# Designing a minibinder against a HIT domain protein

The target is a HIT domain-containing protein from an Acidimicrobiaceae bacterium; the sequence used may be just one domain of it.

Target sequence: MDRIWAGWRSAYLSGELNLQDKPLGCVLCTIAGASSETADQDSLAASELLIVHRGASSTVALNLYPYTSGHLLVIPHRHVSELDALVESERSEMFELANAATIALSKSHRAQGFNIGMNLGGAAGAAIKDHIHMHVVPRFVGDANFMTTTADARVLPEALTETLEKVRGAWKSTGCS

The site combines short helical stretches with loops, mixing hydrophobic and polar side chains. The binder is a helical, 78-residue miniprotein that meets it mainly through its first helix.

Starting binder: QRRFSRPESDQVIIMVRFFKVLYQRSSPEDREELADFFAGNVLEMLKDASEEDKAKIRRYMREGDFDSLERLVKRLLQ

Backbone model:
Amino acid sequence: MDRIWAGWRSAYLSGELNLQDKPLGCVLCTIAGASSETADQDSLAASELLIVHRGASSTVALNLYPYTSGHLLVIPHRHVSELDALVESERSEMFELANAATIALSKSHRAQGFNIGMNLGGAAGAAIKDHIHMHVVPRFVGDANFMTTTADARVLPEALTETLEKVRGAWKSTGCS
Amino acid sequence: QRRFSRPESDQVIIMVRFFKVLYQRSSPEDREELADFFAGNVLEMLKDASEEDKAKIRRYMREGDFDSLERLVKRLLQ
Repeated sequence: MDRIWAGWRSAYLSGELNLQDKPLGCVLCTIAGASSETADQDSLAASELLIVHRGASSTVALNLYPYTSGHLLVIPHRHVSELDALVESERSEMFELANAATIALSKSHRAQGFNIGMNLGGAAGAAIKDHIHMHVVPRFVGDANFMTTTADARVLPEALTETLEKVRGAWKSTGCS
Repeated sequence: QRRFSRPESDQVIIMVRFFKVLYQRSSPEDREELADFFAGNVLEMLKDASEEDKAKIRRYMREGDFDSLERLVKRLLQ
């Protein structure tokens, strides 16, 4: 069963966004580009795109359609679709950033567990298949049980602007640059 | 007239602002489809709005009239 319980009835949006190769520019390239424009992760554009941290070759941002509060994306700056198209330093940094994300989310949200992974290709359900990215999803005891007892999906209890503030603050203590 | 929770209203405002940044960085050829996509997302959250206000939201997004868009959306979220 799909664990998307965000309550916005937007699962079709997540699955249908940018499935075609033509009319939208790459949203993830746009996020990565904006993260470099000011050198300041707290800039207005970076905040409006929910950017948490810019690394050397990848950027961390909140998912606009989170599975749970604090759902992060790790987005390599290069527009590549295949895991083997990433160079070793890019793959290494993505996992360093995922590790930093778990540390930050443990502090900011007291996350009790994590799902970390990638959806590669359309058969895996990737909404954006042309630009590889990694998900870091914080988990909380009972988050799945709550969804199974409710006819309607729950609205997440935290506003994204509040999540951004908390995660950015906690990111400073991770030691990742 | 249903009330919007703070997370719901924040989500709608974030979608509008996220759309603005994407629109400004998109080619004119991509803008119409981008605007239609985000209008669908926003209007799903605002489904009780009048047909006149829904038409205005679609128009403001297609035209890139972000100031009018944000003002209208904020009024509807009250």

All structures and binding outcomes here are computed, not measured. Each candidate makes one substitution in the baseline, the best design so far, and is compared with it.

## 1. F18W

Binder F18, in helix 1, packs against target V27, I31, L49 and L64. How would you describe the predicted impact of F18W on binding?

Result: Negative, most likely. Tryptophan keeps those partners, reaches target W5 and hydrogen-bonds to the target's E48 backbone, but the binder shifts. The larger ring may fit only by displacing the helix.

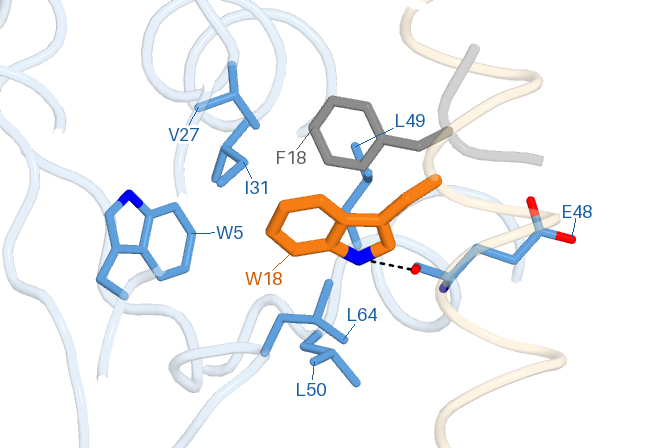
F18W near target V27, I31, L49 and L64, with the old side chain gray, the new one orange and target residues blue. These views use one predicted model apiece and draw its polar contacts as dashes; a bond that most other predictions lack is treated as absent in the text.

## 2. F37L

Binder F37, in helix 2, has no consistent target contact. What does F37L do to predicted binding strength?

Result: It is essentially unaffected, and the baseline stays. Leucine only grazes target W8, so this position probably contributes little here.

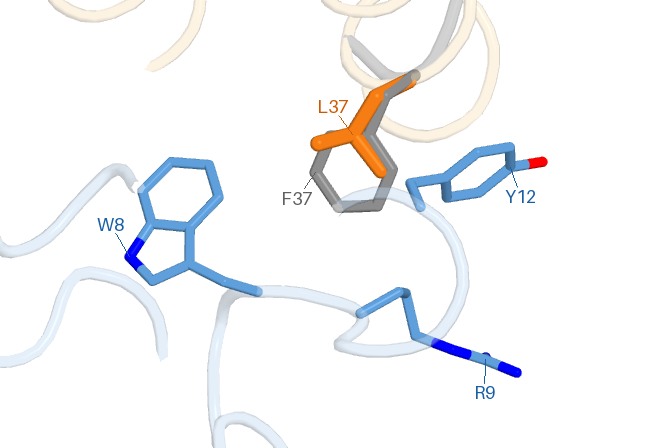
F37L near target W8, R9 and Y12, with the old binder overlaid on the new pose.

## 3. F18L

Binder F18 lies against target V27, I31, L49 and L64. Does F18L confer improved recognition in the model?

Result: No, predicted recognition worsens sharply. No reliable pose emerges. Leucine is hydrophobic too, but may be too small to span this patch.

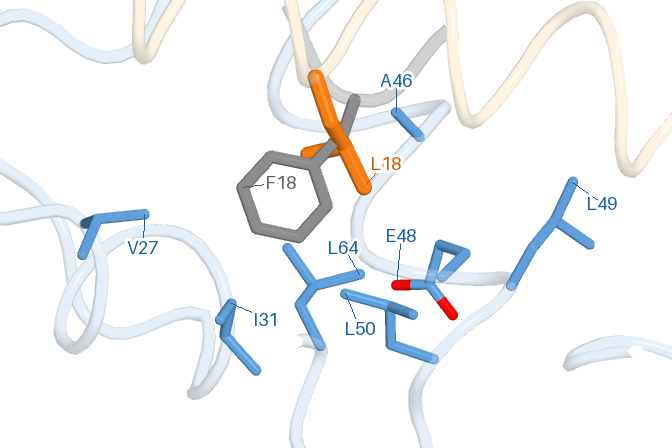
F18L near target V27, I31, L49 and L64.

## 4. M15E

Binder M15, in helix 1, rests on target L64 and Y65. Judge the M15E variant: does predicted binding drop?

Result: No, it climbs steeply, and M15E enters the baseline. Glutamate keeps both contacts and adds a hydrogen bond to Y65, plausibly the source of the gain. The pose also shifts, bringing binder F38 onto target L64 while binder D10 loses its hydrogen bonds to the target backbone.

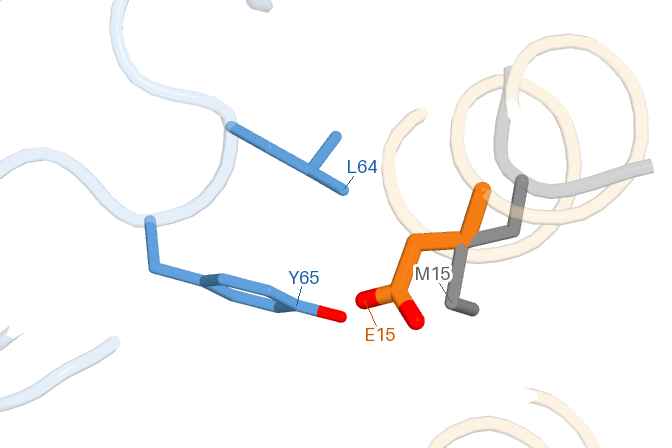
M15E beside target L64 and Y65.

## 5. I14H

Binder I14, in helix 1, touches target L50, L160 and T161. Would you expect I14H to weaken or strengthen the grip?

Result: The modelled grip weakens. Histidine keeps L50 and L160 but leaves T161, and the pose moves. Although binder D10 regains hydrogen bonds, the wider ring may sit poorly against these leucines.

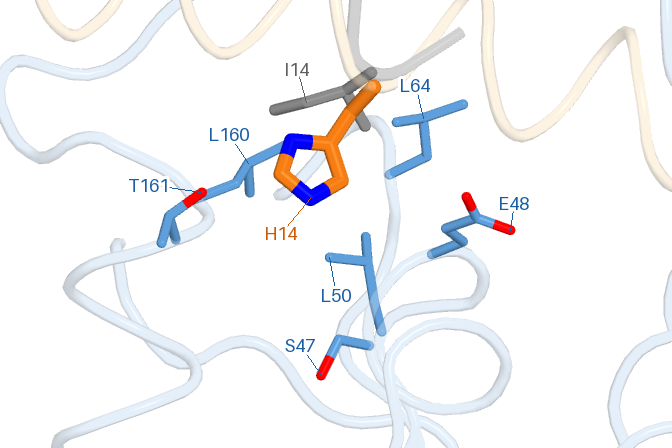
I14H near target L50, L160 and T161.

## 6. F38K

Binder F38, in helix 2, leans on target L64. How would you describe the predicted impact of F38K?

Result: Strongly negative, most likely. The complex cannot be modelled with confidence. A charged lysine probably covers L64 poorly, and may also disturb the binder's own packing.

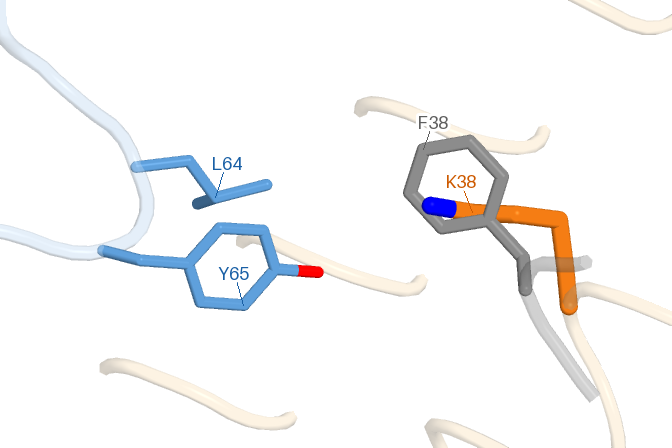
F38K near target L64 and Y65.

## 7. L22A

Binder L22, in helix 1, nestles against target V27, T30 and L49. Identify the impact of L22A on computed binding strength.

Result: It decreases greatly, with no dependable pose. Alanine's lone methyl group likely leaves a gap where leucine fits.

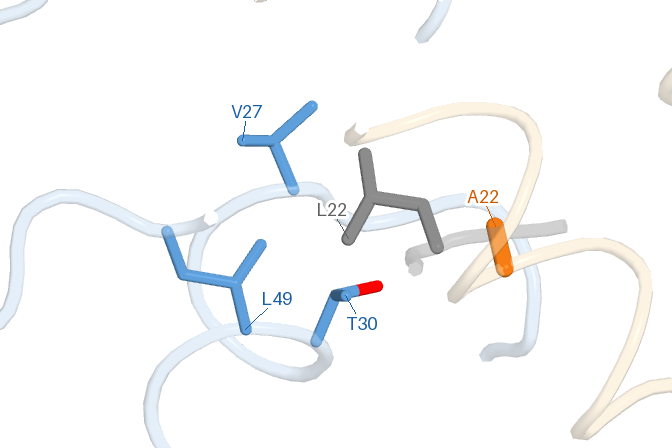
L22A beside target V27, T30 and L49.

## 8. L22F

Binder L22 still meets target V27, T30 and L49. Does L22F improve predicted recognition?

Result: No, it worsens considerably. Phenylalanine keeps V27 and T30 and reaches target W8 and L17, but loses L49. As the binder shifts, its E15 stops packing against target L64 and Y65, suggesting that bulk here disrupts the fit elsewhere.

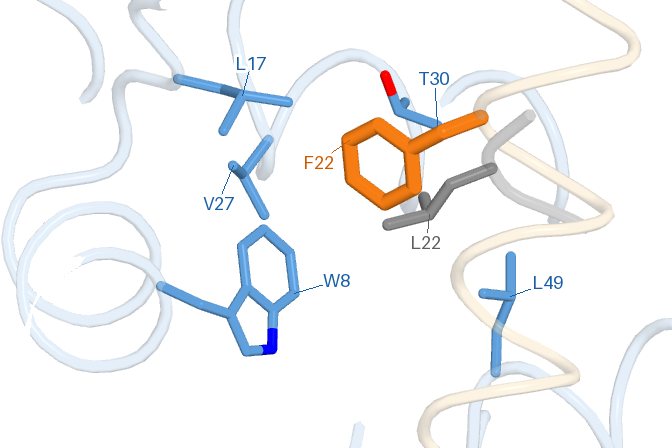
L22F among target W8, L17, V27, T30 and L49.

## 9. E15Y

Binder E15 contacts target L64 and Y65, hydrogen-bonding to the latter. Judge the E15Y variant: does modelled binding drop?

Result: Yes, it drops. Tyrosine touches both residues, but the hydrogen bond disappears and the pose shifts. Together with methionine's showing, this suggests that packing alone falls short here.

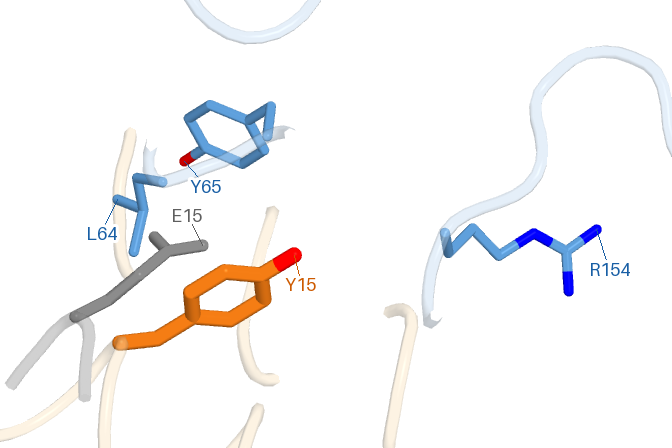
E15Y near target L64, Y65 and R154.

## 10. L22Y

Binder L22 sits on target V27, T30 and L49. Does L22Y weaken or strengthen the predicted grip?

Result: It weakens it severely, leaving no trustworthy pose. Like phenylalanine, tyrosine is probably too bulky, and it adds a hydroxyl to a largely nonpolar spot.

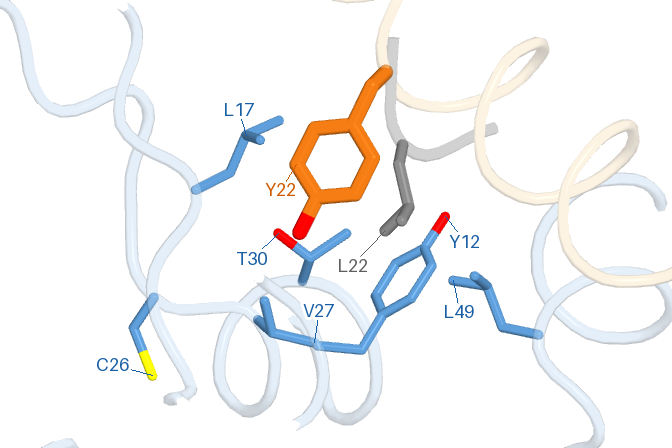
L22Y near target V27, T30 and L49.

## 11. F18H

In this baseline, binder F18 covers target V27, L49, L50 and L64. How would you describe the predicted impact of F18H?

Result: Very negative, most likely. The pose shifts and histidine retains only L49 and L64. A smaller, polar ring seems a poor match for this hydrophobic patch.

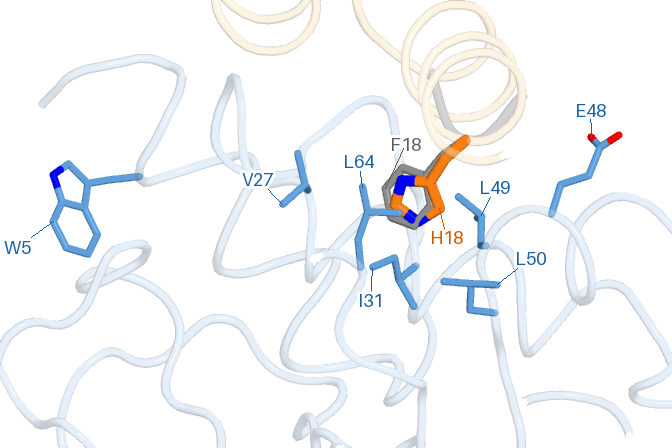
F18H near target V27, L49, L50 and L64.

## 12. D10I

Binder D10, in helix 1, currently packs against target A159. Identify the impact of D10I on predicted binding strength.

Result: It decreases sharply, and the binder's placement becomes uncertain. That one contact hardly explains the loss. Perhaps it matters that isoleucine cannot form the hydrogen bonds aspartate makes in some earlier poses.

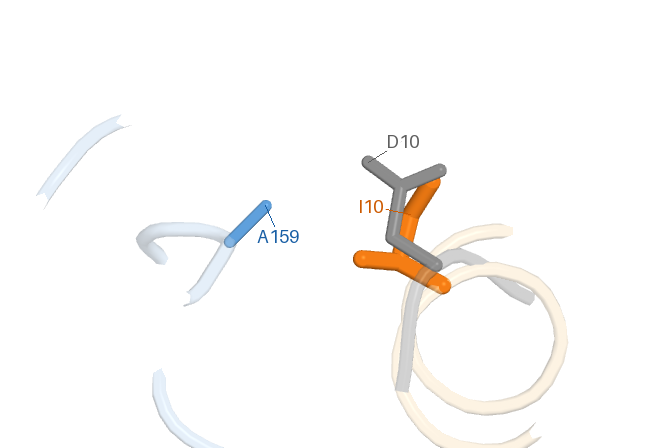
D10I near target A159, with the variant overlaid on the earlier pose.

## 13. I14T

Binder I14 meets target L50, L160 and T161. Does I14T confer improved recognition in the model?

Result: Yes, predicted recognition improves, and I14T joins M15E in the baseline. Threonine keeps L50 and L160, and binder D10 recovers its hydrogen bonds to the backbone of target L160 and T161. Histidine restores those bonds too, so the difference may be threonine's compact, branched shape, which leaves the pose undisturbed.

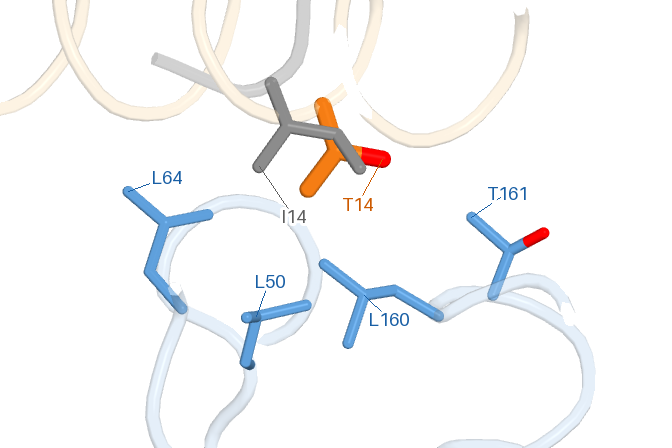
I14T near target L50, L160 and T161.

## 14. E33G

Binder E33, in helix 2, only brushes target W8 and L24. Judge the E33G variant: does computed binding drop?

Result: No, it climbs, and E33G is carried forward. Glycine merely skims target K22, P23 and L24, but binder D30 now packs against target L24 and G25, and binder E32 against target K22. Removing the side chain may let this loop settle closer.

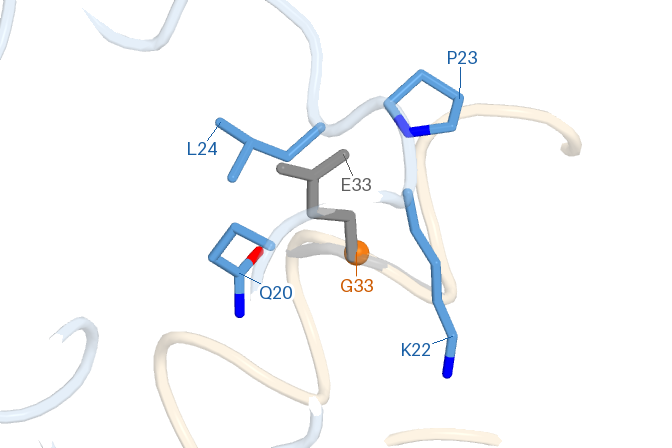
E33G near target K22, P23 and L24, with the old binder overlaid on the new pose.

## 15. D10T

Binder D10 now touches target A159 and T161, hydrogen-bonding to the T161 side chain and the backbone of L160 and T161. Would you expect D10T to weaken or strengthen the grip?

Result: The predicted grip weakens greatly. Threonine keeps only A159, and the shifted binder loses contact with target P157, E158 and V27. Neither threonine nor isoleucine seems able to replace a carboxylate, which can accept several hydrogen bonds at once.

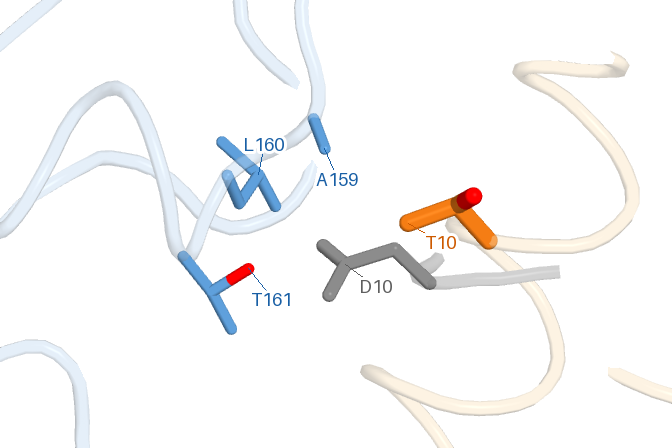
D10T beside target A159, L160 and T161.

## 16. R17W

Binder R17, in helix 1, lies against target E48. How would you describe the predicted impact of R17W?

Result: Strongly negative, most likely. The binder adopts a different pose, with tryptophan on target L50 and P157. A flexible, positive side chain probably suits the acidic E48 better than a rigid ring does.

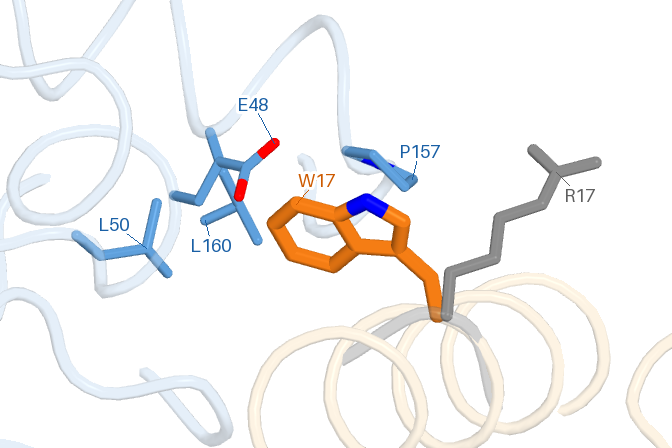
R17W near target E48, L50 and P157, with the old binder overlaid on the new pose.

## The best design

The best design carries I14T/M15E/E33G. It is predicted to bind far better than the start, with a confidently modelled interface.

Final binder: QRRFSRPESDQVITEVRFFKVLYQRSSPEDREGLADFFAGNVLEMLKDASEEDKAKIRRYMREGDFDSLERLVKRLLQ

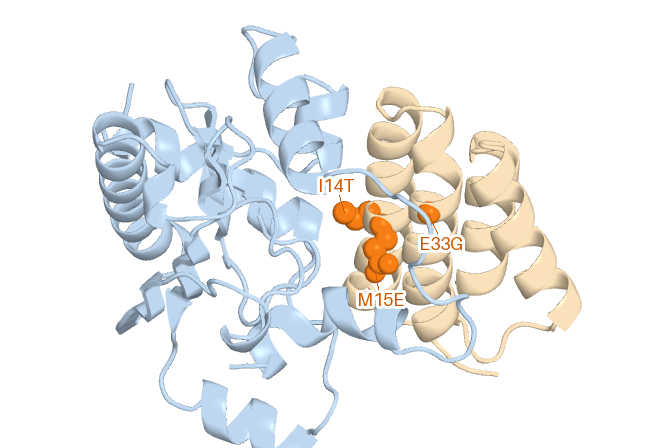
The final complex, with the target pale blue, the binder pale orange and the changed side chains as orange spheres.

## What this target wants

The predictions favor a closely fitted hydrophobic center. Binder F18 covers target W8, V27, I31, L49, L50 and L64, while binder L22 meets target V27, T30 and L49. Every replacement tried at either position, larger or smaller, fares worse. Binder F38, against target W8 and L64, does far better than lysine.

Around that center, they favor well-placed polar groups on the binder: D10 for the target's L160–T161 backbone, E15 for target Y65 and R17 beside target E48. Compact threonine suits binder position 14, and glycine at 33 appears to make room for the target's K22–G25 loop.

The models argue against removing the carboxylates at binder positions 10 and 15, and against adding rings at 14, 15, 17 or 22. Extra contacts, as with F18W and L22F, need not improve predicted binding when the binder shifts to make them.